The target was a helix-turn-helix protein from Hyphomicrobiales.

Target sequence: MTGRDFSLLAAQIRAARGLLGWSQDYLAKGCKMHRSTLADLEGGKREPHEATLSVLMNELAAAGIQFTETGVQFRKWPPKTYVPSGVKSKK

Starting nanobody (VHH), numbered sequentially along the chain: QVQLVESGGGVVQPGRSLRLSCAASGFSLSYFIVGWYRQAPGKQRELVASIFELLGKINYADSVKGRFTISRDNSKNTMYLQMNSLKPEDTAVYYCAKLEVTSDGSEVDYWGQGTQVTVSS

Predicted structure:
């Protein structure tokens, strides 16, 4: 038995992506991570790296997502339009 | 919208204990890296302790290991620093902070206002 179960966190992240209407590719690109890294995290089978999780949680928060004990919600409806850091064009 | 409010500072004699509290609003402590920094007169702010509950990771500065304990109460969205065996060298303004850690290092997103701890001989 591991000391940590990531299945709830994984489900919350999938739900947050659903609330935002973002594909896995879009969120992964936004966090400047490989799609397979996000897929592993959303599978909930193993411990994510600290920096990976920190970046992901901060991007979702910036997009207006609030994590609750067993779920996720928008902090404020309607949310402000947000373009993730890794998707923004350089102008 | 994000606020961090420290309390519990004071003046104590060496060898005594204090417990600092940091009440957070605008985010849930358990989903982000949070911690305590301190700044002694004439010195830079230094990390004292941090916790990332999602990964069960706690870090302490070497100077406080075994004497200080970071903890939290998620029902109150409040973080604590239990400071035992206080020394004059622990005299500083203590700040709670919300951090972001990347491959390049750590960075503070938000600071609290600070609470003074004075350990007088």
């Amino acid at each position: 038995m591991t000391g940590r179960d990531f299945s709830l966190l994984a489900a919350q992240i999938r739900a947050a992506r659903g609330l935002l209407g973002w594909s896995q590719d879009y969120l992964a690109k936004g966090c400047k991570m490989h799609r397979s890294t996000l897929a592993d995290l959303e599978g909930g089978k193993r411990e994510p790296h600290e920096a990976t999780l920190s970046v992901l949680m901060n991007e979702l928060a910036a997009a207006g997502i609030q994590f609750t004990e067993t779920g996720v919600q928008f902090r404020k409806w309607p949310p402000k339009t947000y373009v993730p850091s890794g998707v923004k064009s350089k102008k | 919208q994000v606020q961090l409010v420290e309390s519990g500072g004071g003046v104590v004699q060496p060898g005594r204990s204090l417990r600092l509290s940091c009440a957070a609003s605008g985010f849930s402590l358990s989903y982000f890296i949070v911690g305590w920094y301190r700044q002694a007169p004439g010195k830079q702010r230094e990390l004292v302790a941090s916790i990332f509950e999602l990964l069960g990771k706690i870090n302490y500065a070497d100077s406080v290991k075994g004497r200080f304990t970071i903890s939290r109460d998620n029902s109150k969205n409040t973080m604590y620093l239990q400071m035992n065996s206080l020394k004059p060298e622990d005299t500083a303004v203590y700040y709670c902070a919300k951090l972001e850690v990347t491959s390049d290092g750590s960075e503070v997103d938000y600071w609290g206002q600070g609470t003074q701890v004075t350990v007088s001989s």

All structures and outcomes described here were predicted by computation, and none was measured in an experiment.

The first variant changed I to N at position 33, in the binder's CDR1, and was a far poorer predicted binder than the starting design. I33 had packed against target E50, whereas with asparagine the complex could not be modelled with confidence. Although glutamate is charged, its side chain has a nonpolar stem, which may suit isoleucine better than a polar amide.

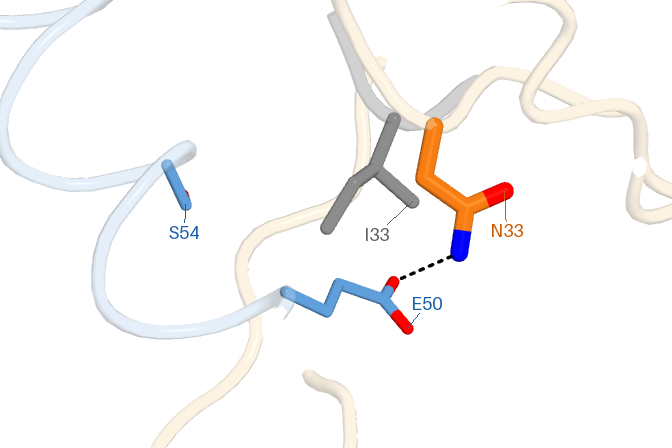
I to N at binder position 33, with the old side chain in gray, the new one in orange and target E50 and S54 in blue. Each close-up shows one of several predicted models, with close polar atoms joined by dashes; the text counts only contacts that most of the models share.

Changing F to V at position 32, also in CDR1, put the design far behind in the prediction. F32 had rested on M57, N58 and A61 of a target helix, and the variant had no reliable binding pose. Valine is hydrophobic too, but was probably too short to cover the same surface.

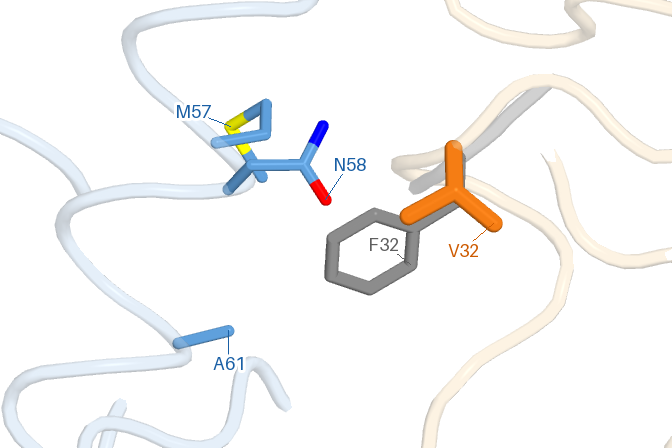
F to V at position 32, overlaid on the earlier design's pose, with target M57, N58 and A61.

The mutation G to P at position 26, in CDR1, left the prediction about level. Glycine had only grazed target R75, while proline packed against it and made a backbone hydrogen bond to target Q66. The added contacts brought no clear advantage, and the starting design remained the running best.

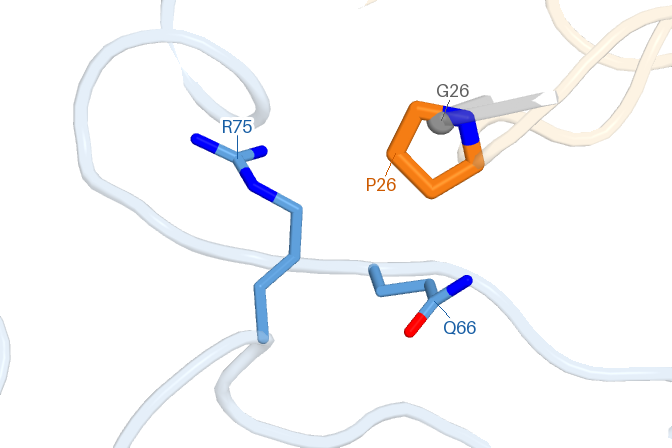
G to P at position 26, beside target Q66 and R75.

A variant combining I to Q at position 33 with T to M at position 102, in CDR3, came out far behind. Previously I33 had lain against target E50, and T102 had made only slight contact with target A51 and V55. The variant could not be placed reliably. Its mutations were not separated, although the result resembled that of the earlier amide at position 33.

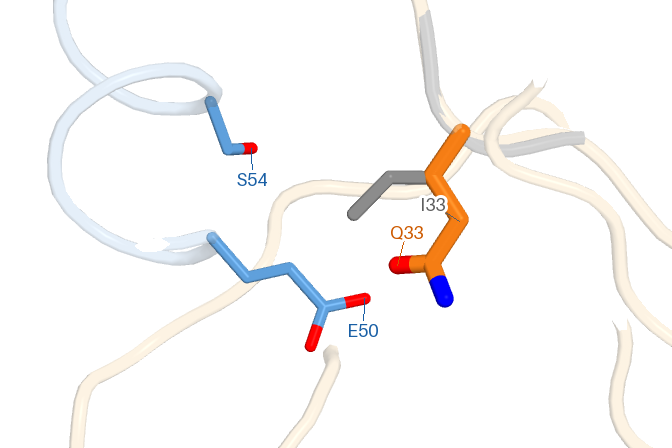
I to Q at position 33, with target E50 and S54.

With F to N at position 32, the nanobody was a much poorer predicted binder. The ring that had covered target M57, N58 and A61 was gone, and no dependable pose emerged. A small polar side chain was presumably a poor match for the methionine and alanine in this patch.

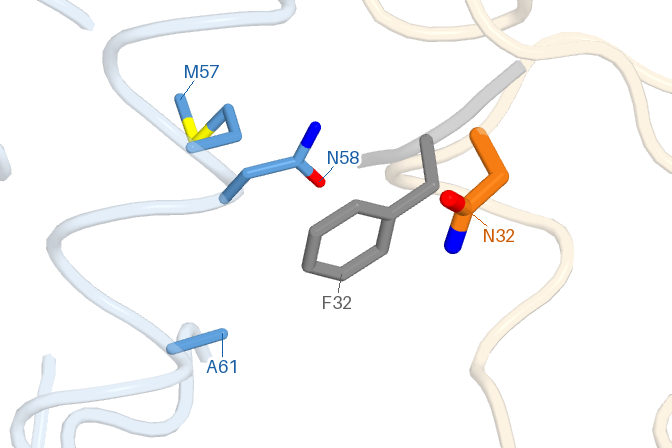
F to N at position 32, facing target M57, N58 and A61.

The mutation S to M at position 28, in CDR1, came out ahead in the prediction. Serine had only brushed target F67, whereas methionine packed against target T68, and binder Y31 gained contact with target Q12. The longer, flexible side chain probably reached a surface that serine could not. This variant became the running best.

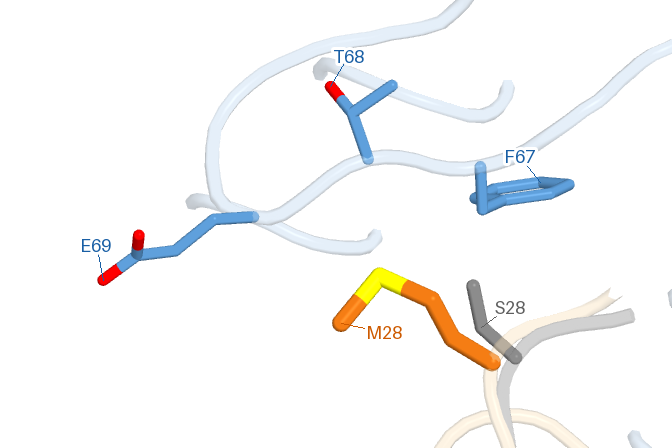
S to M at position 28, alongside target F67, T68 and E69.

On that background, I to S at position 33 gave a far poorer predicted binder. In the running best, I33 sat against target E50 and S54, but with serine the binding arrangement was uncertain. As with asparagine, the result suggested that a hydrogen-bonding group could not replace nonpolar bulk here, even opposite polar target residues.

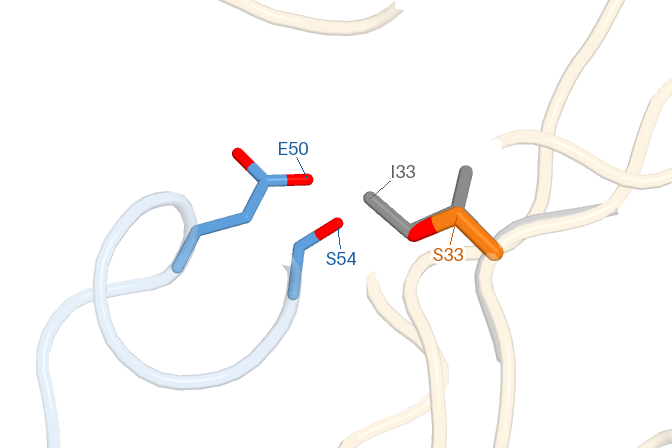
I to S at position 33, overlaid on the earlier design's pose, with target E50 and S54.

Changing L to I at position 54, in CDR2, produced a better predicted binder. Leucine had packed against target L9, L53 and M57, while isoleucine made only light contact with target R4, F6, L9 and L53. Elsewhere, binder M28 gained packing against target E69, and binder Y31 lost its hydrogen bond to the backbone of target T68. These contacts did not readily explain the gain. The mutation was carried forward alongside M28.

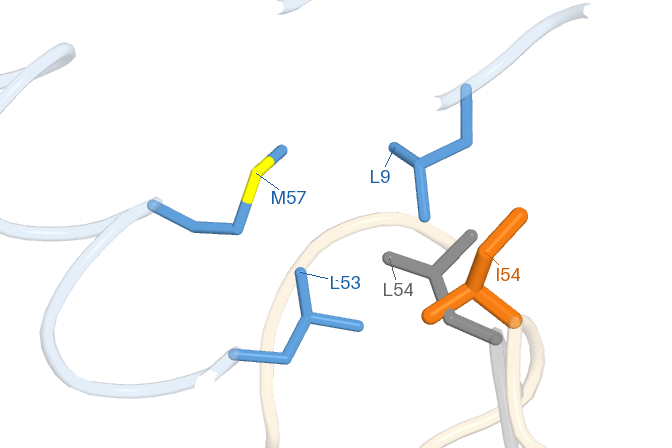
L to I at position 54, near target L9, L53 and M57.

The variant with L to I at position 99, in CDR3, was about even with the running best. Both side chains only skimmed target S54 and N58, so moving the branch point probably changed little at the interface. L99 was retained.

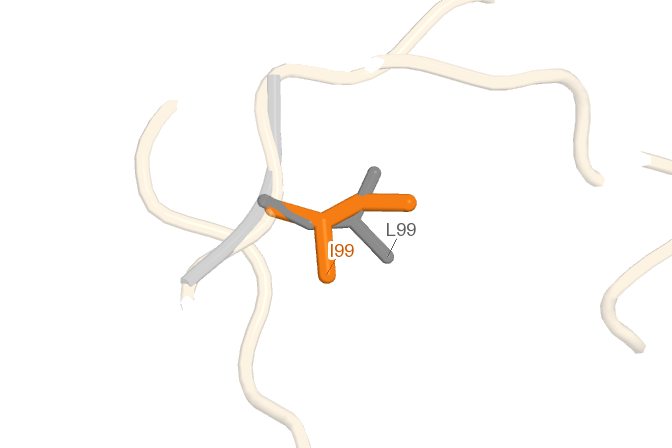
L to I at position 99, with no target residue near enough to be drawn.

Pairing Y to F at position 31, in CDR1, with I to R at position 54 gave a poorer predicted binder. F31 kept the ring's contacts with target L9, Q12, M57 and F67 and added T68, but lost the hydrogen bond to Q12. R54, like isoleucine, touched the target only lightly. Binder E53 gained a backbone hydrogen bond to target R4, while binder M28 lost its packing against target E69. Either removing the hydroxyl or placing a charge near target F6 and L53 could have been responsible.

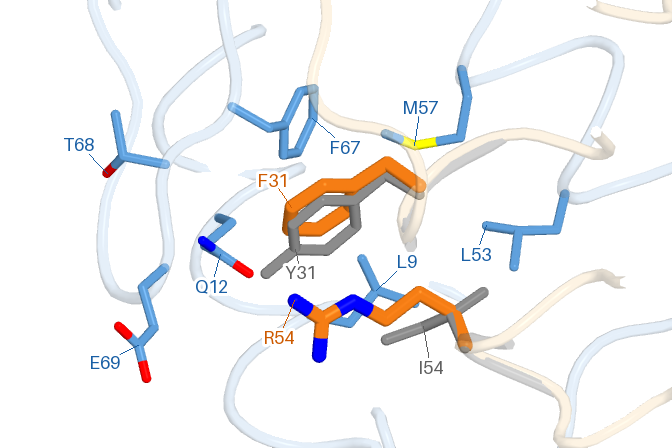
Y to F at position 31 and I to R at position 54, among target L9, Q12, L53, M57, F67, T68 and E69.

The mutation I to P at position 33 fell behind in the prediction. Isoleucine's packing against target E50 gave way to a glancing contact with target S54. Binder V101 now packed against E50, and binder E100 lost its packing against target N58. The setback was smaller than with the polar replacements, perhaps because proline preserved some nonpolar surface.

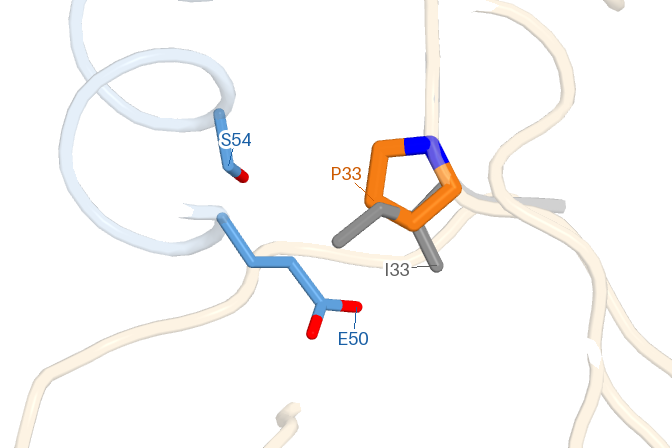
I to P at position 33, next to target E50 and S54.

A variant carrying F to L at position 32 was a far poorer predicted binder. Where phenylalanine had engaged target M57, N58 and A61, leucine yielded no trustworthy model of the complex. Taken with the valine result, this suggested that the site needed the reach or flat shape of the ring as well as its hydrophobicity.

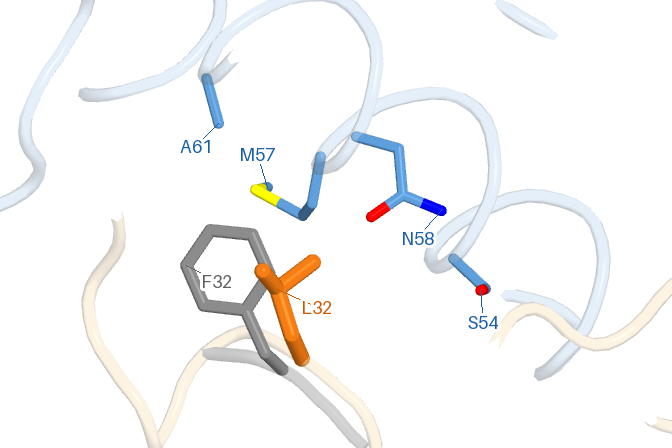
F to L at position 32, with target S54, M57, N58 and A61.

Together, M to F at position 28 and L to M at position 55, in CDR2, came out behind the running best. F28 lay against target F67, T68 and E69, as methionine had. M55 kept leucine's contacts with target F6, P48, E50 and L53 and added E47. Binder I54 and V101 gained packing against target F6 and S54, respectively, but binder I33 lost its hold on target E50. That loss may have mattered, although the contacts gave no clear explanation and neither mutation was tested alone.

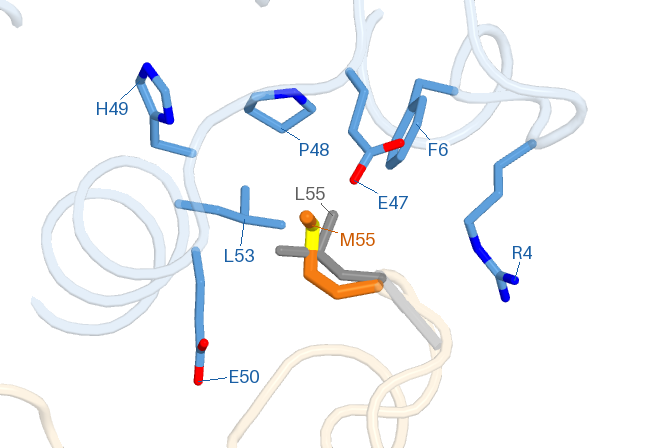
L to M at position 55, among target R4, F6, E47, P48, H49, E50 and L53.

Changing F to Q at position 52, in CDR2, left the design far behind in the prediction. F52 had packed against E50, L53 and S54, on the same target helix that binder F32 contacted, and the glutamine variant had no well-defined pose. A flexible polar side chain probably could not supply the broad packing face of the ring.

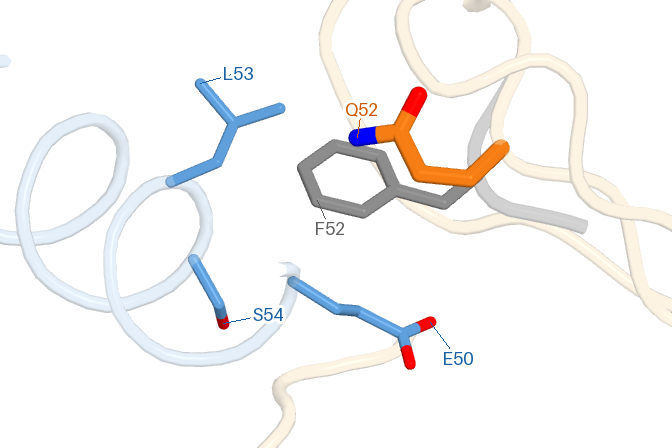
F to Q at position 52, opposite target E50, L53 and S54.

The mutation F to W at position 32 made a much poorer predicted binder. Tryptophan still contacted target M57, N58 and A61, but other interactions disappeared: the packing of binder F52 against target S54, that of binder K57 against target E50, and the hydrogen bond from binder K98 to target N58. The larger ring may have shifted the nanobody enough to loosen its fit along the helix.

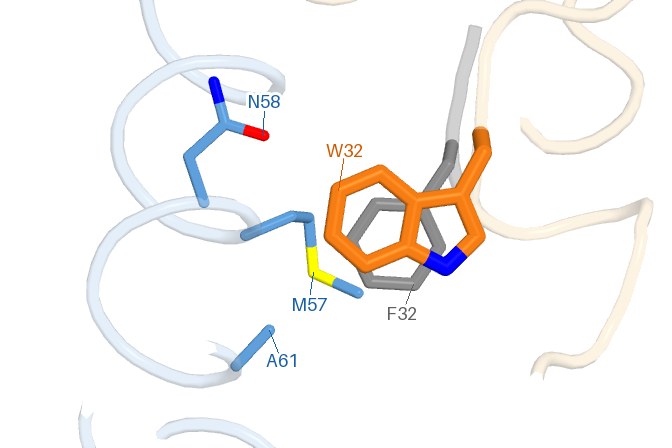
F to W at position 32, beside target M57, N58 and A61.

Two CDR3 mutations, E to K at position 107 and D to Y at position 109, jointly gave a better predicted binder. D109 had lightly touched target N58, but E107 and both new residues had no consistent contact with the target. Binder V101 gained packing against target S54 and V55, and binder Y31 regained its hydrogen bond to the backbone of target T68, while binder K98 lost its bond to target N58. The benefit was probably indirect, through loop shape or the loss of negative charge, and could not be assigned to either mutation. Both entered the running best.

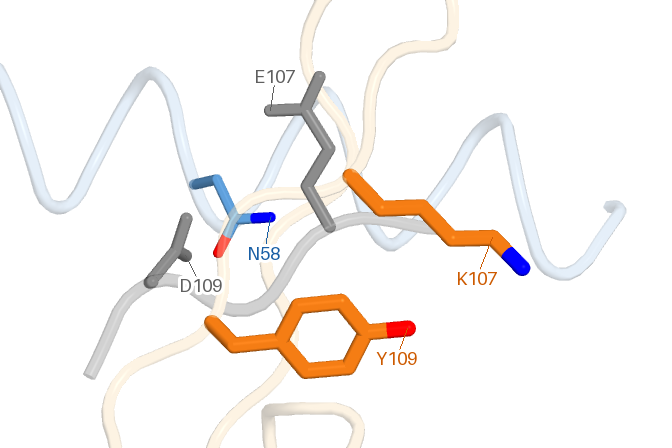
E to K at position 107 and D to Y at position 109, with target N58.

With M to I at position 28, the design came out behind in the prediction. Methionine's packing against target T68 was replaced by a marginal contact with target F67, much like that of the original serine. Hydrophobicity alone seemed insufficient, and the shorter, branched isoleucine may have lacked the necessary reach.

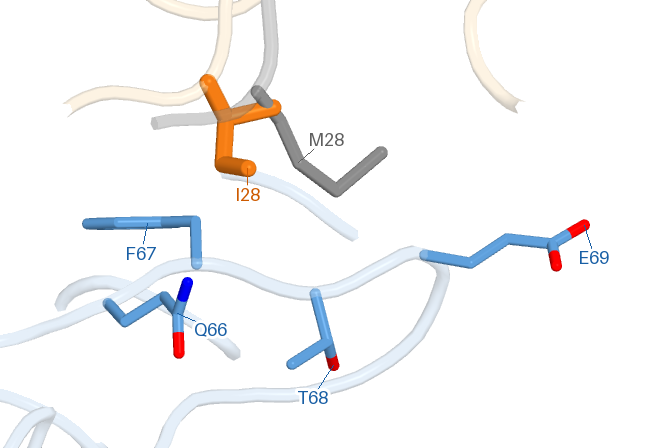
M to I at position 28, near target Q66, F67, T68 and E69.

Changing E to V at position 100, in CDR3, made no appreciable difference to the prediction. Both residues packed against target N58, suggesting that this contact did not depend on a negative charge. The running best kept E100.

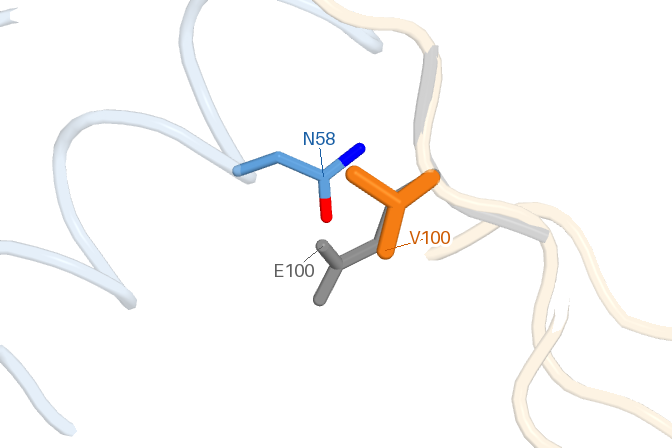
E to V at position 100, next to target N58.

The best design overall carried S to M at position 28, L to I at position 54, E to K at position 107 and D to Y at position 109. It was a far better predicted binder than the starting design, and its interface was modelled with confidence.

Final sequence: QVQLVESGGGVVQPGRSLRLSCAASGFMLSYFIVGWYRQAPGKQRELVASIFEILGKINYADSVKGRFTISRDNSKNTMYLQMNSLKPEDTAVYYCAKLEVTSDGSKVYYWGQGTQVTVSS

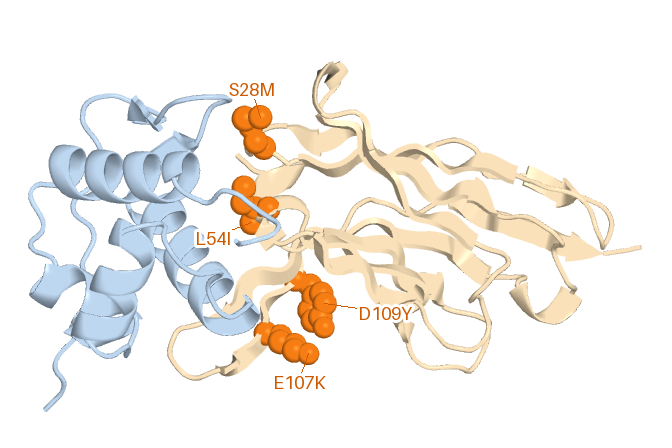
The whole final complex, with the target in pale blue, the binder in pale orange and the side chains that differ from the start as orange spheres.

The predictions favored a binder that laid closely fitted nonpolar side chains along the target helix from E50 to A61. Binder F32, I33 and F52 appeared to carry this interface. Position 32 needed phenylalanine among the residues tried, since smaller side chains and the larger tryptophan all fell far behind. Isoleucine was preferred to polar residues and proline at position 33, and phenylalanine to glutamine at position 52.

Around this core, the predictions favored a long, flexible methionine at binder position 28, against target T68, and isoleucine over leucine at position 54, which in the final model packed against target L9. Binder Y31 combined ring packing with hydrogen bonds to target Q12 and T68, and binder L55 covered target F6, P48, E50 and L53, although each was varied only alongside another mutation. K107 and Y109 were likewise favored only as a pair. A salt bridge from binder K57 to target E47 and the contacts of binder E53, V101 and S103 were present but untested, while positions 26, 99 and 100 tolerated the mutations tried without benefit. The changes to avoid, according to the predictions, were polar side chains at binder positions 32, 33 and 52, and any shrinking or enlargement of the side chain at position 32.